Swapping residues in an antibody against adenosylmethionine decarboxylase

The starting design is an antibody Fv whose heavy chain (HC) and light chain (LC) sit across a patch made mostly of helices and loops on adenosylmethionine decarboxylase. All structures and binding outcomes here are computer predictions, not measurements.

Target: MQGLHLIADLYQCECNPKFLLDRDVLESKCVQFCQDAGLTPLGAYFYQFTHDTGEQAGVTGTVVLAESHVAIHTWPETGAVTLDIYVCNFSRDNSDRARAVYDKLVAMLKPGQIQAQDIMRGELPLAAAA

Starting design: VH: EVQLVQSGAEVKKPGASVKVSCKASGYTLTDYLMHWVRQAPGQGLEWIGYIYSKVDQTTYRRKFQGRVTMTADTSTSTVYMELSSLRSEDTAVYYCARNPDDEYYEYLAYWGQGTLVTVSS VL: DVQVTQSPSSLSASVGDRVTITCRSSQSSQDVFGNDNFSWYLHKPGKAPQLLIYEASNRASGVPDRFSGSGSGTDFTLTISSLQPEDFATYYCQQFKNSQITFGQGTKVEIK

Structure prediction before any mutation:
Amino acid sequence: MQGLHLIADLYQCECNPKFLLDRDVLESKCVQFCQDAGLTPLGAYFYQFTHDTGEQAGVTGTVVLAESHVAIHTWPETGAVTLDIYVCNFSRDNSDRARAVYDKLVAMLKPGQIQAQDIMRGELPLAAAA
Amino acid sequence: EVQLVQSGAEVKKPGASVKVSCKASGYTLTDYLMHWVRQAPGQGLEWIGYIYSKVDQTTYRRKFQGRVTMTADTSTSTVYMELSSLRSEDTAVYYCARNPDDEYYEYLAYWGQGTLVTVSS
Amino acid sequence: DVQVTQSPSSLSASVGDRVTITCRSSQSSQDVFGNDNFSWYLHKPGKAPQLLIYEASNRASGVPDRFSGSGSGTDFTLTISSLQPEDFATYYCQQFKNSQITFGQGTKVEIK
């Protein structure tokens, strides 16, 4: 009983360009989708890349969850997005919540092509019964 | 209420430039894309490009690349489209237009009244 | 580059007639979920274009239900089930693909 790790590469995203370019918008959507799915955001850090010309390049970011994390990186130049959603299933199964976040992100980003995997992550050592 | 109010008609000579303004009210300019579309006499609608003014990102149709520049002044809630090296075929009504909401940008729900630009010698 | 071909270029019809306008695109408008980024507009001289249909079949707010859109992929149809005097206009289809908007050439609908 470990955790579910959803990994996806999204190509040719036909979404509103602000979701690839704008740090504040992408962070807000990622946090909102996690909250709506019943996960617990503890914090977030999103970084705004810029080209040497001052033009927006892309966004990379992480939402820290009590249940683990969401990470995302955008490539506006090609319309590509890499994302991963990992949830630990310590006290309850969070797999449906992770899939809800994934589905919302994919629907928002409107990829033309997806390459995705579901990975069951390893078992963590249990704390000694004390 | 969303309103897009454009600058008045312009007459230009070939080789000149024109700068058309679009003043937005009823919403925050930086939350939405602003598109530009034109219609030459007897012709259909032709998309020129858009600007995302929050981060000054622009996308232009290839035909206009190198001749069009879109800018924004967020303090006055105004977008500008400048077309240089004007030719007689650039005679058209130019429209600014906005997407319907912040999730959808693929179609245009709000339109300015149009600005006639006439290029003649 | 995306090409959108609209037909007919013009038509004449009487009030009450059923009118059909078609568009064909050189590239599919579908996303991975099967949704089509295809729209229809009405344009009258001296006025700004008006959105009628979005995502192939959804009527925009305030658009009468005599207007309907259908089709998927590369082939799309606008139908006016019972033409009214105010429907005299030029109609444009529009595809969104590769972060660009492409309009059809237009169909002028004249009321007899």

Numbering runs sequentially along each chain, not by an antibody scheme, and residues without HC or LC belong to the target. The heavy chain covers P17, K18, L21 and D22, while the light chain meets E14, V106, A107, P111 and G112. Each candidate is built on, and compared with, the best design so far, called the template.

1. Problem: LC S99, in CDR-L3, hydrogen-bonds to E14 through its backbone. How does LC S99Q affect the binder? Solution: It is predicted to far outperform the start and becomes the template. Glutamine bonds to the backbone of C13 and C15 and rests against P17 and L20, and the pose shifts. Its longer reach probably lets the amide anchor this target loop.

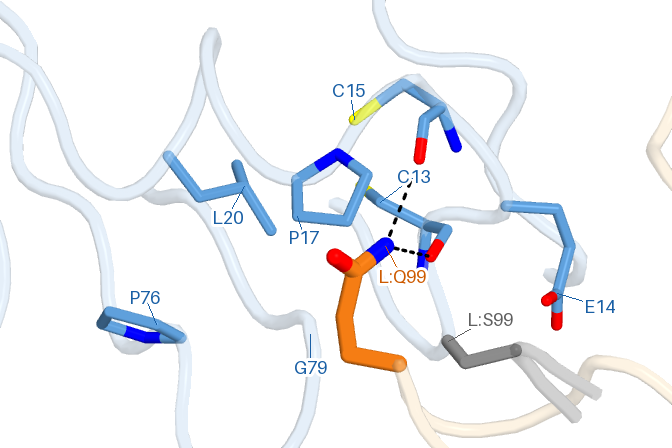
LC S99Q near C13, C15, P17 and L20, with the old side chain gray, the new one orange and target residues blue. Only one of the repeated predictions is pictured each time, with dashes for its possible hydrogen bonds; a bond that most other predictions lack is treated as absent in the text.

2. Problem: LC Q99 holds C13, C15, P17 and L20. Is the binder improved by LC Q99A? Solution: It appears not; predicted binding worsens sharply. Alanine makes only a backbone bond to E14, as serine did, and the pose shifts again. Both small residues seem too short to grip the loop.

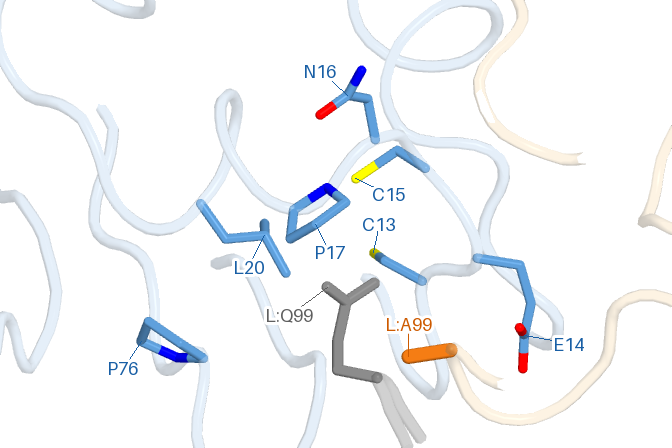
LC Q99A near C13, E14, C15 and P17.

3. Problem: HC D102, in CDR-H3, forms a salt bridge with K18 and a backbone bond to N16, while LC N98 bonds to Q12. What impact do HC D102E and LC N98S have? Solution: Computed binding strength falls greatly. Glutamate keeps the aspartate's contacts, serine trades Q12 for a backbone bond to E14, and two HC tyrosines leave L21. Either swap could be responsible.

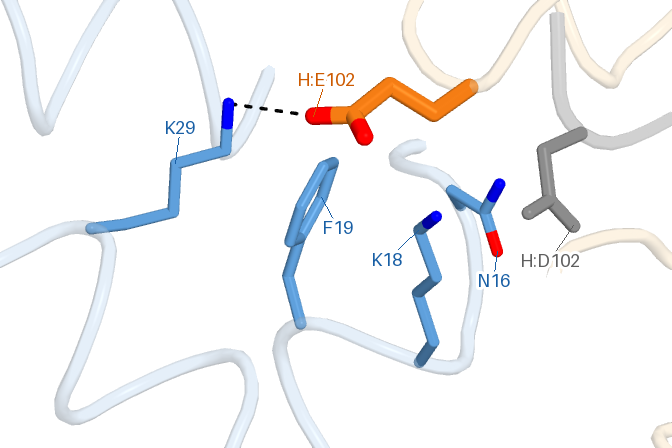
HC D102E near N16, K18 and F19.

4. Problem: HC K54, in CDR-H2, forms salt bridges with D22 and D24, and LC Q100 grazes E77. Do HC K54H and LC Q100N bring stronger binding? Solution: No, modelled binding weakens greatly. Histidine still meets both aspartates but without salt bridges, and asparagine finds no lasting partner. Losing positive charge beside an acidic pair is a plausible cause, though the swaps are not separated.

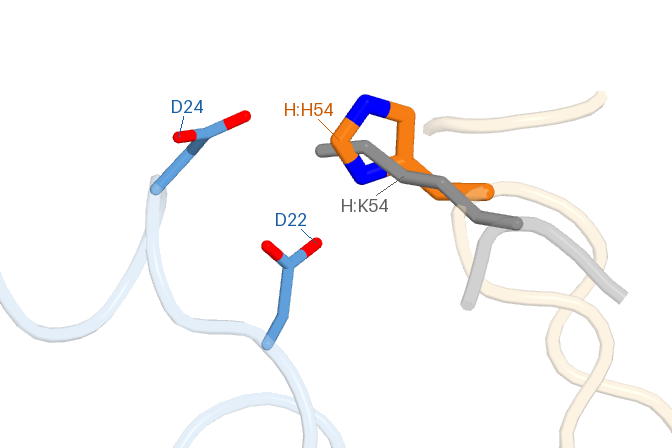
HC K54H near D22 and D24.

5. Problem: HC E103 has no stable contact in the template, and LC D31, in CDR-L1, lies against K110. After HC E103D and LC D31P, does the binder attach better? Solution: Yes, it is predicted to, and both swaps enter the template. In a shifted pose, the new aspartate touches F19 and forms a salt bridge with K18, while proline stays against K110. The shorter acid may place its charge better, and proline may stiffen its loop, but their shares are unknown.

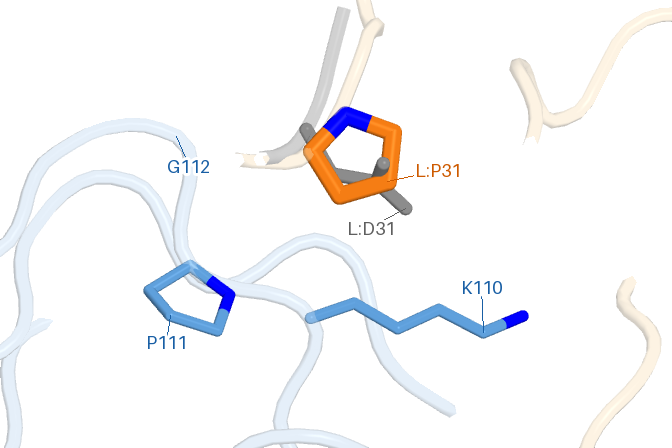
LC D31P near K110, P111 and G112.

6. Problem: HC Y104, in CDR-H3, leans on K110 and bonds to it through its own backbone. How does HC Y104W compare with the template? Solution: It is predicted to underperform. Tryptophan touches A107, M108 and K110 but loses the hydrogen bond. The larger ring may pull the binder's backbone out of position.

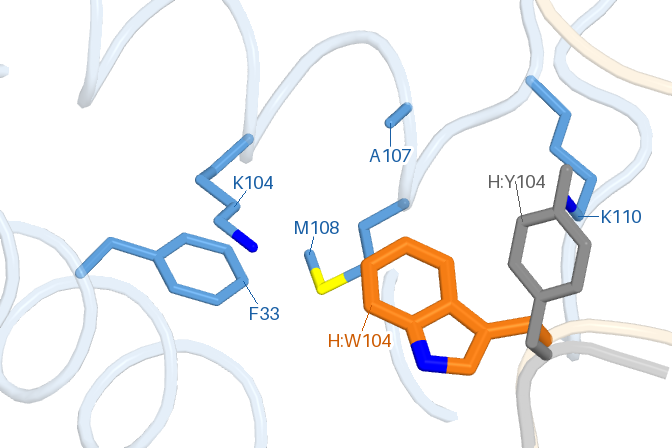
HC Y104W near A107, M108 and K110.

7. Problem: LC N98 now makes a backbone bond to E14. Is the binder improved by LC N98K? Solution: It appears not; the prediction hardly changes, so asparagine stays. Lysine keeps the same bond and adds no salt bridge with E14, which suggests that a nearby opposite charge is not enough.

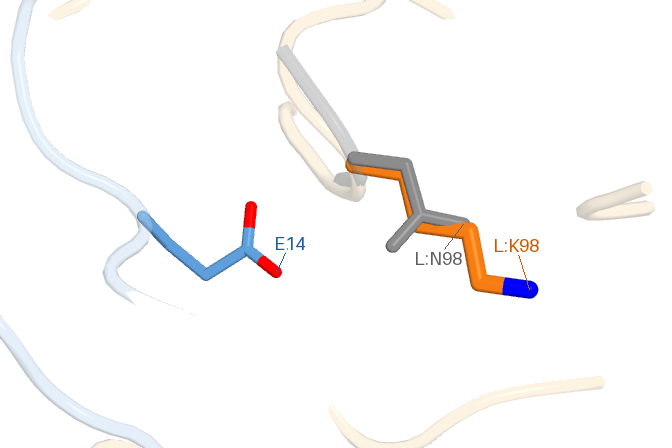
LC N98K near E14.

8. Problem: HC E106, in CDR-H3, touches N16 and bonds to that residue's backbone. What impact does HC E106M have? Solution: Predicted binding strength increases, and the swap joins the template. Methionine gives up the hydrogen bond but lies against both N16 and P17. A flexible nonpolar chain probably suits the proline ring and avoids the cost of partly burying a charge.

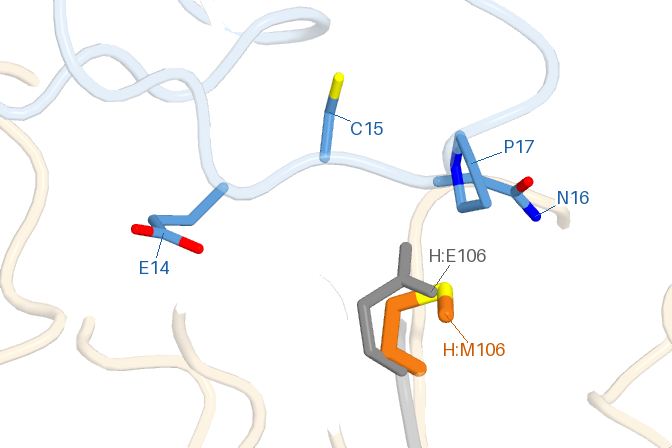
HC E106M near N16 and P17.

9. Problem: HC D31, in CDR-H1, bonds to K18 through its backbone. Does HC D31S bring stronger binding? Solution: No; computed binding roughly matches the template. Serine preserves the bond, so the acidic side chain seems dispensable.

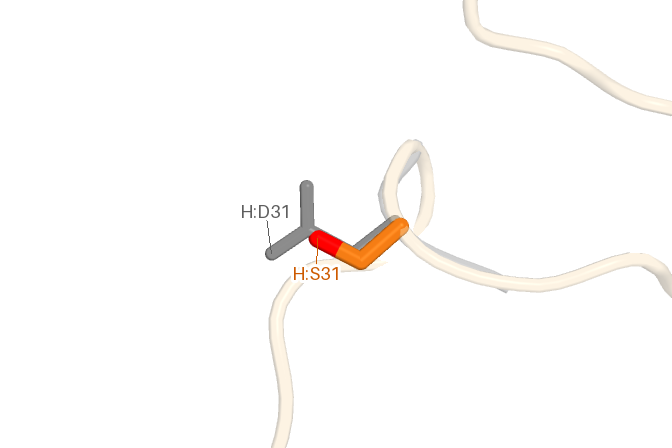
HC D31S, with no target residue close enough to be drawn.

10. Problem: HC Y52, in CDR-H2, rests on K18 and D22 and hydrogen-bonds to D22, while HC Y104 meets M108 and K110. After HC Y52N and HC Y104F, does the binder attach better? Solution: No, it is expected to attach far less well. Asparagine loses hold of the target, and HC M106 leaves P17. Phenylalanine touches F19 and M108 and keeps the backbone bond to K110. The loss of HC Y52 looks the likelier cause, although neither swap is tested alone.

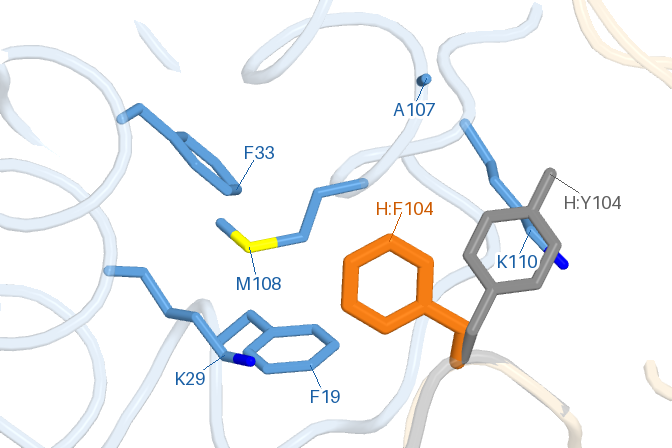
HC Y104F near F19, M108 and K110.

11. Problem: LC N98 still offers its backbone to E14. How does LC N98H affect the binder? Solution: It is predicted to match the template. Histidine makes the same bond as asparagine and lysine, probably because that bond needs no particular side chain.

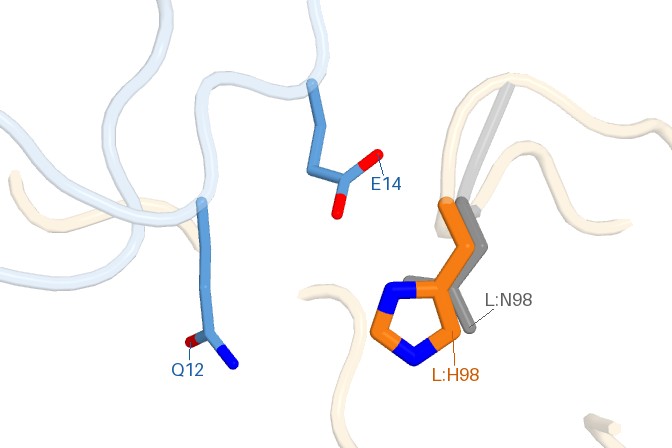
LC N98H near Q12 and E14.

12. Problem: LC K97, in CDR-L3, lies against E14 and forms a salt bridge with it. Is the binder improved by LC K97I? Solution: It appears not; predicted binding stays about level. Isoleucine only brushes E14. The lost bridge may be worth little, as is common when water competes for the charges.

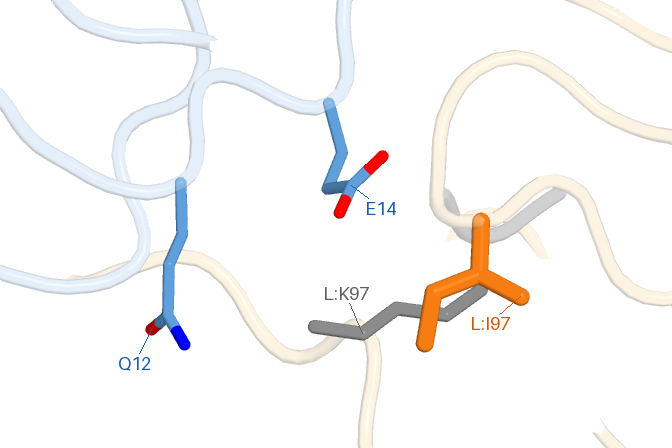
LC K97I near Q12 and E14.

13. Problem: HC Y50, in CDR-H2, sits against P17. What impact does HC Y50I have? Solution: Computed binding strength is essentially unaffected. Isoleucine makes no lasting contact, but HC D103 gains a backbone bond to N16 and HC Y104 reaches F19. These may offset the loss, or P17 may already be well covered.

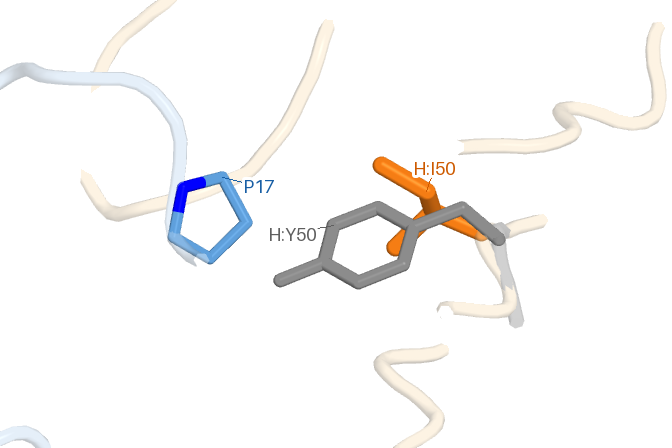
HC Y50I near P17.

14. Problem: LC K97 pairs with E14 in the template. Does LC K97G bring stronger binding? Solution: No; modelled binding is about equal. Glycine scarcely reaches E14, while LC S29 moves against E14 and LC F96 against P17. As with isoleucine, the salt bridge appears optional.

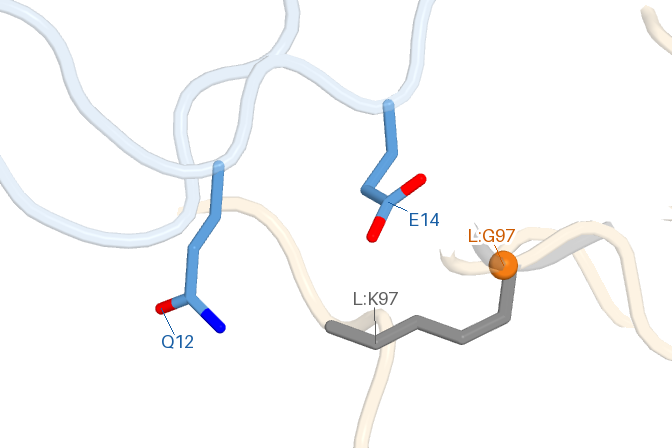
LC K97G near Q12 and E14.

15. Problem: LC P31 rests on K110. After LC P31L, does the binder attach better? Solution: No, it is predicted to attach about as before. Leucine keeps K110 and adds E14, and LC V32 settles against P111. The extra contacts bring no evident benefit, and proline's rigidity seems unnecessary.

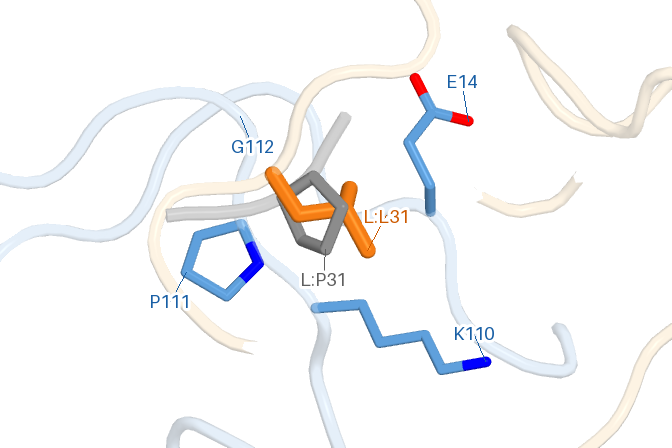
LC P31L near E14, K110 and P111.

16. Problem: LC V32, in CDR-L1, shares a backbone-to-backbone bond with P111 and lies along the strand of G112, Q113 and I114. How does LC V32L compare with the template? Solution: It is expected to match it. Leucine covers the same strand without the P111 bond, two other LC contacts lapse, and HC D103 gains a backbone bond to N16. Covering the strand may be what counts, though the contacts do not fully explain the tie.

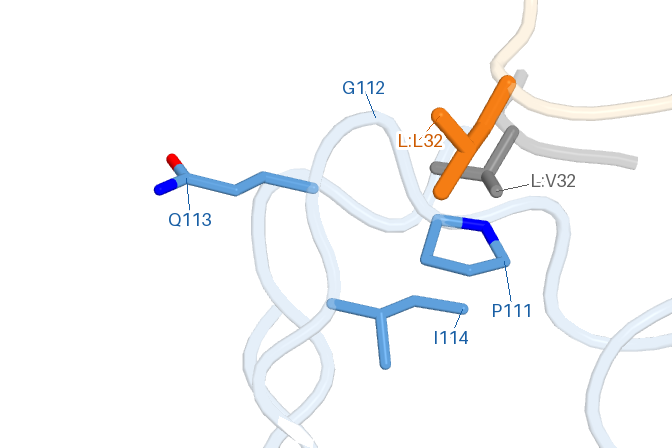
LC V32L near P111, G112, Q113 and I114.

17. Problem: HC Y104 touches M108 and K110, with a backbone bond to the latter, and LC P31 also touches K110. Is the binder improved by HC Y104D and LC P31D? Solution: It appears not; predicted binding barely moves. HC D104 loses the ring's packing but keeps the bond, and LC D31 stays against K110. Taken with the tryptophan candidate, this suggests that the bond matters more than the ring, although paired swaps can mask each other.

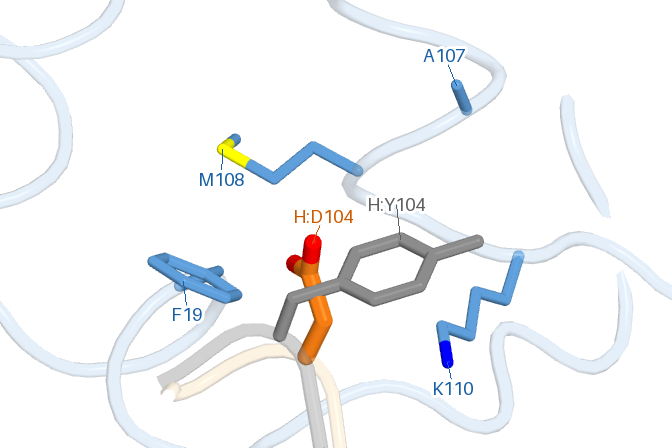
HC Y104D near F19, M108 and K110.

The best design overall is candidate 8, which carries LC S99Q, LC D31P, HC E103D and HC E106M. It is predicted to bind far better than the start, with a confidently modelled interface.

Final design: VH: EVQLVQSGAEVKKPGASVKVSCKASGYTLTDYLMHWVRQAPGQGLEWIGYIYSKVDQTTYRRKFQGRVTMTADTSTSTVYMELSSLRSEDTAVYYCARNPDDDYYMYLAYWGQGTLVTVSS VL: DVQVTQSPSSLSASVGDRVTITCRSSQSSQPVFGNDNFSWYLHKPGKAPQLLIYEASNRASGVPDRFSGSGSGTDFTLTISSLQPEDFATYYCQQFKNQQITFGQGTKVEIK

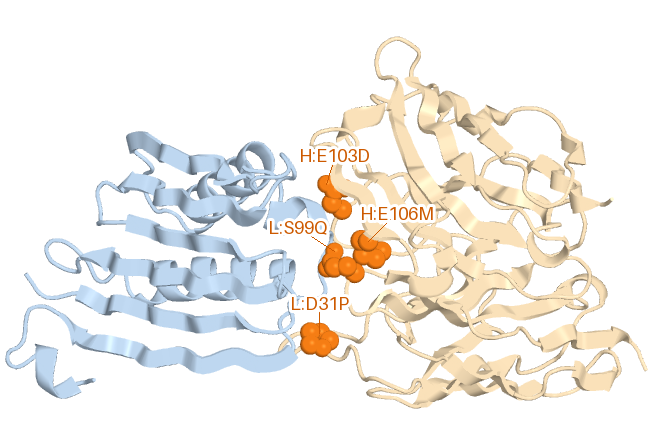
The final complex, with the target pale blue, the binder pale orange and the side chains that differ from the start as orange spheres.

The predictions favor a binder that grips the target from C13 to D24. The clearest preference is glutamine at LC 99, long enough to bond to the loop's backbone and touch P17, followed by nonpolar methionine at HC 106 against N16 and P17. Paired swaps point less firmly to aspartate at HC 103 beside K18, tyrosine at HC 52 over K18 and D22, and lysine at HC 54 facing D22 and D24. Across the site, the predictions favor keeping the backbone bond from HC 104 to K110, and accept valine or leucine at LC 32 along the strand.

HC 31, HC 50, LC 31, LC 97 and LC 98 tolerate the single swaps tried, with no predicted gain. The changes to avoid, by these predictions, are a small residue at LC 99, tryptophan at HC 104, and the pairings HC D102E with LC N98S, HC K54H with LC Q100N, and HC Y52N with HC Y104F.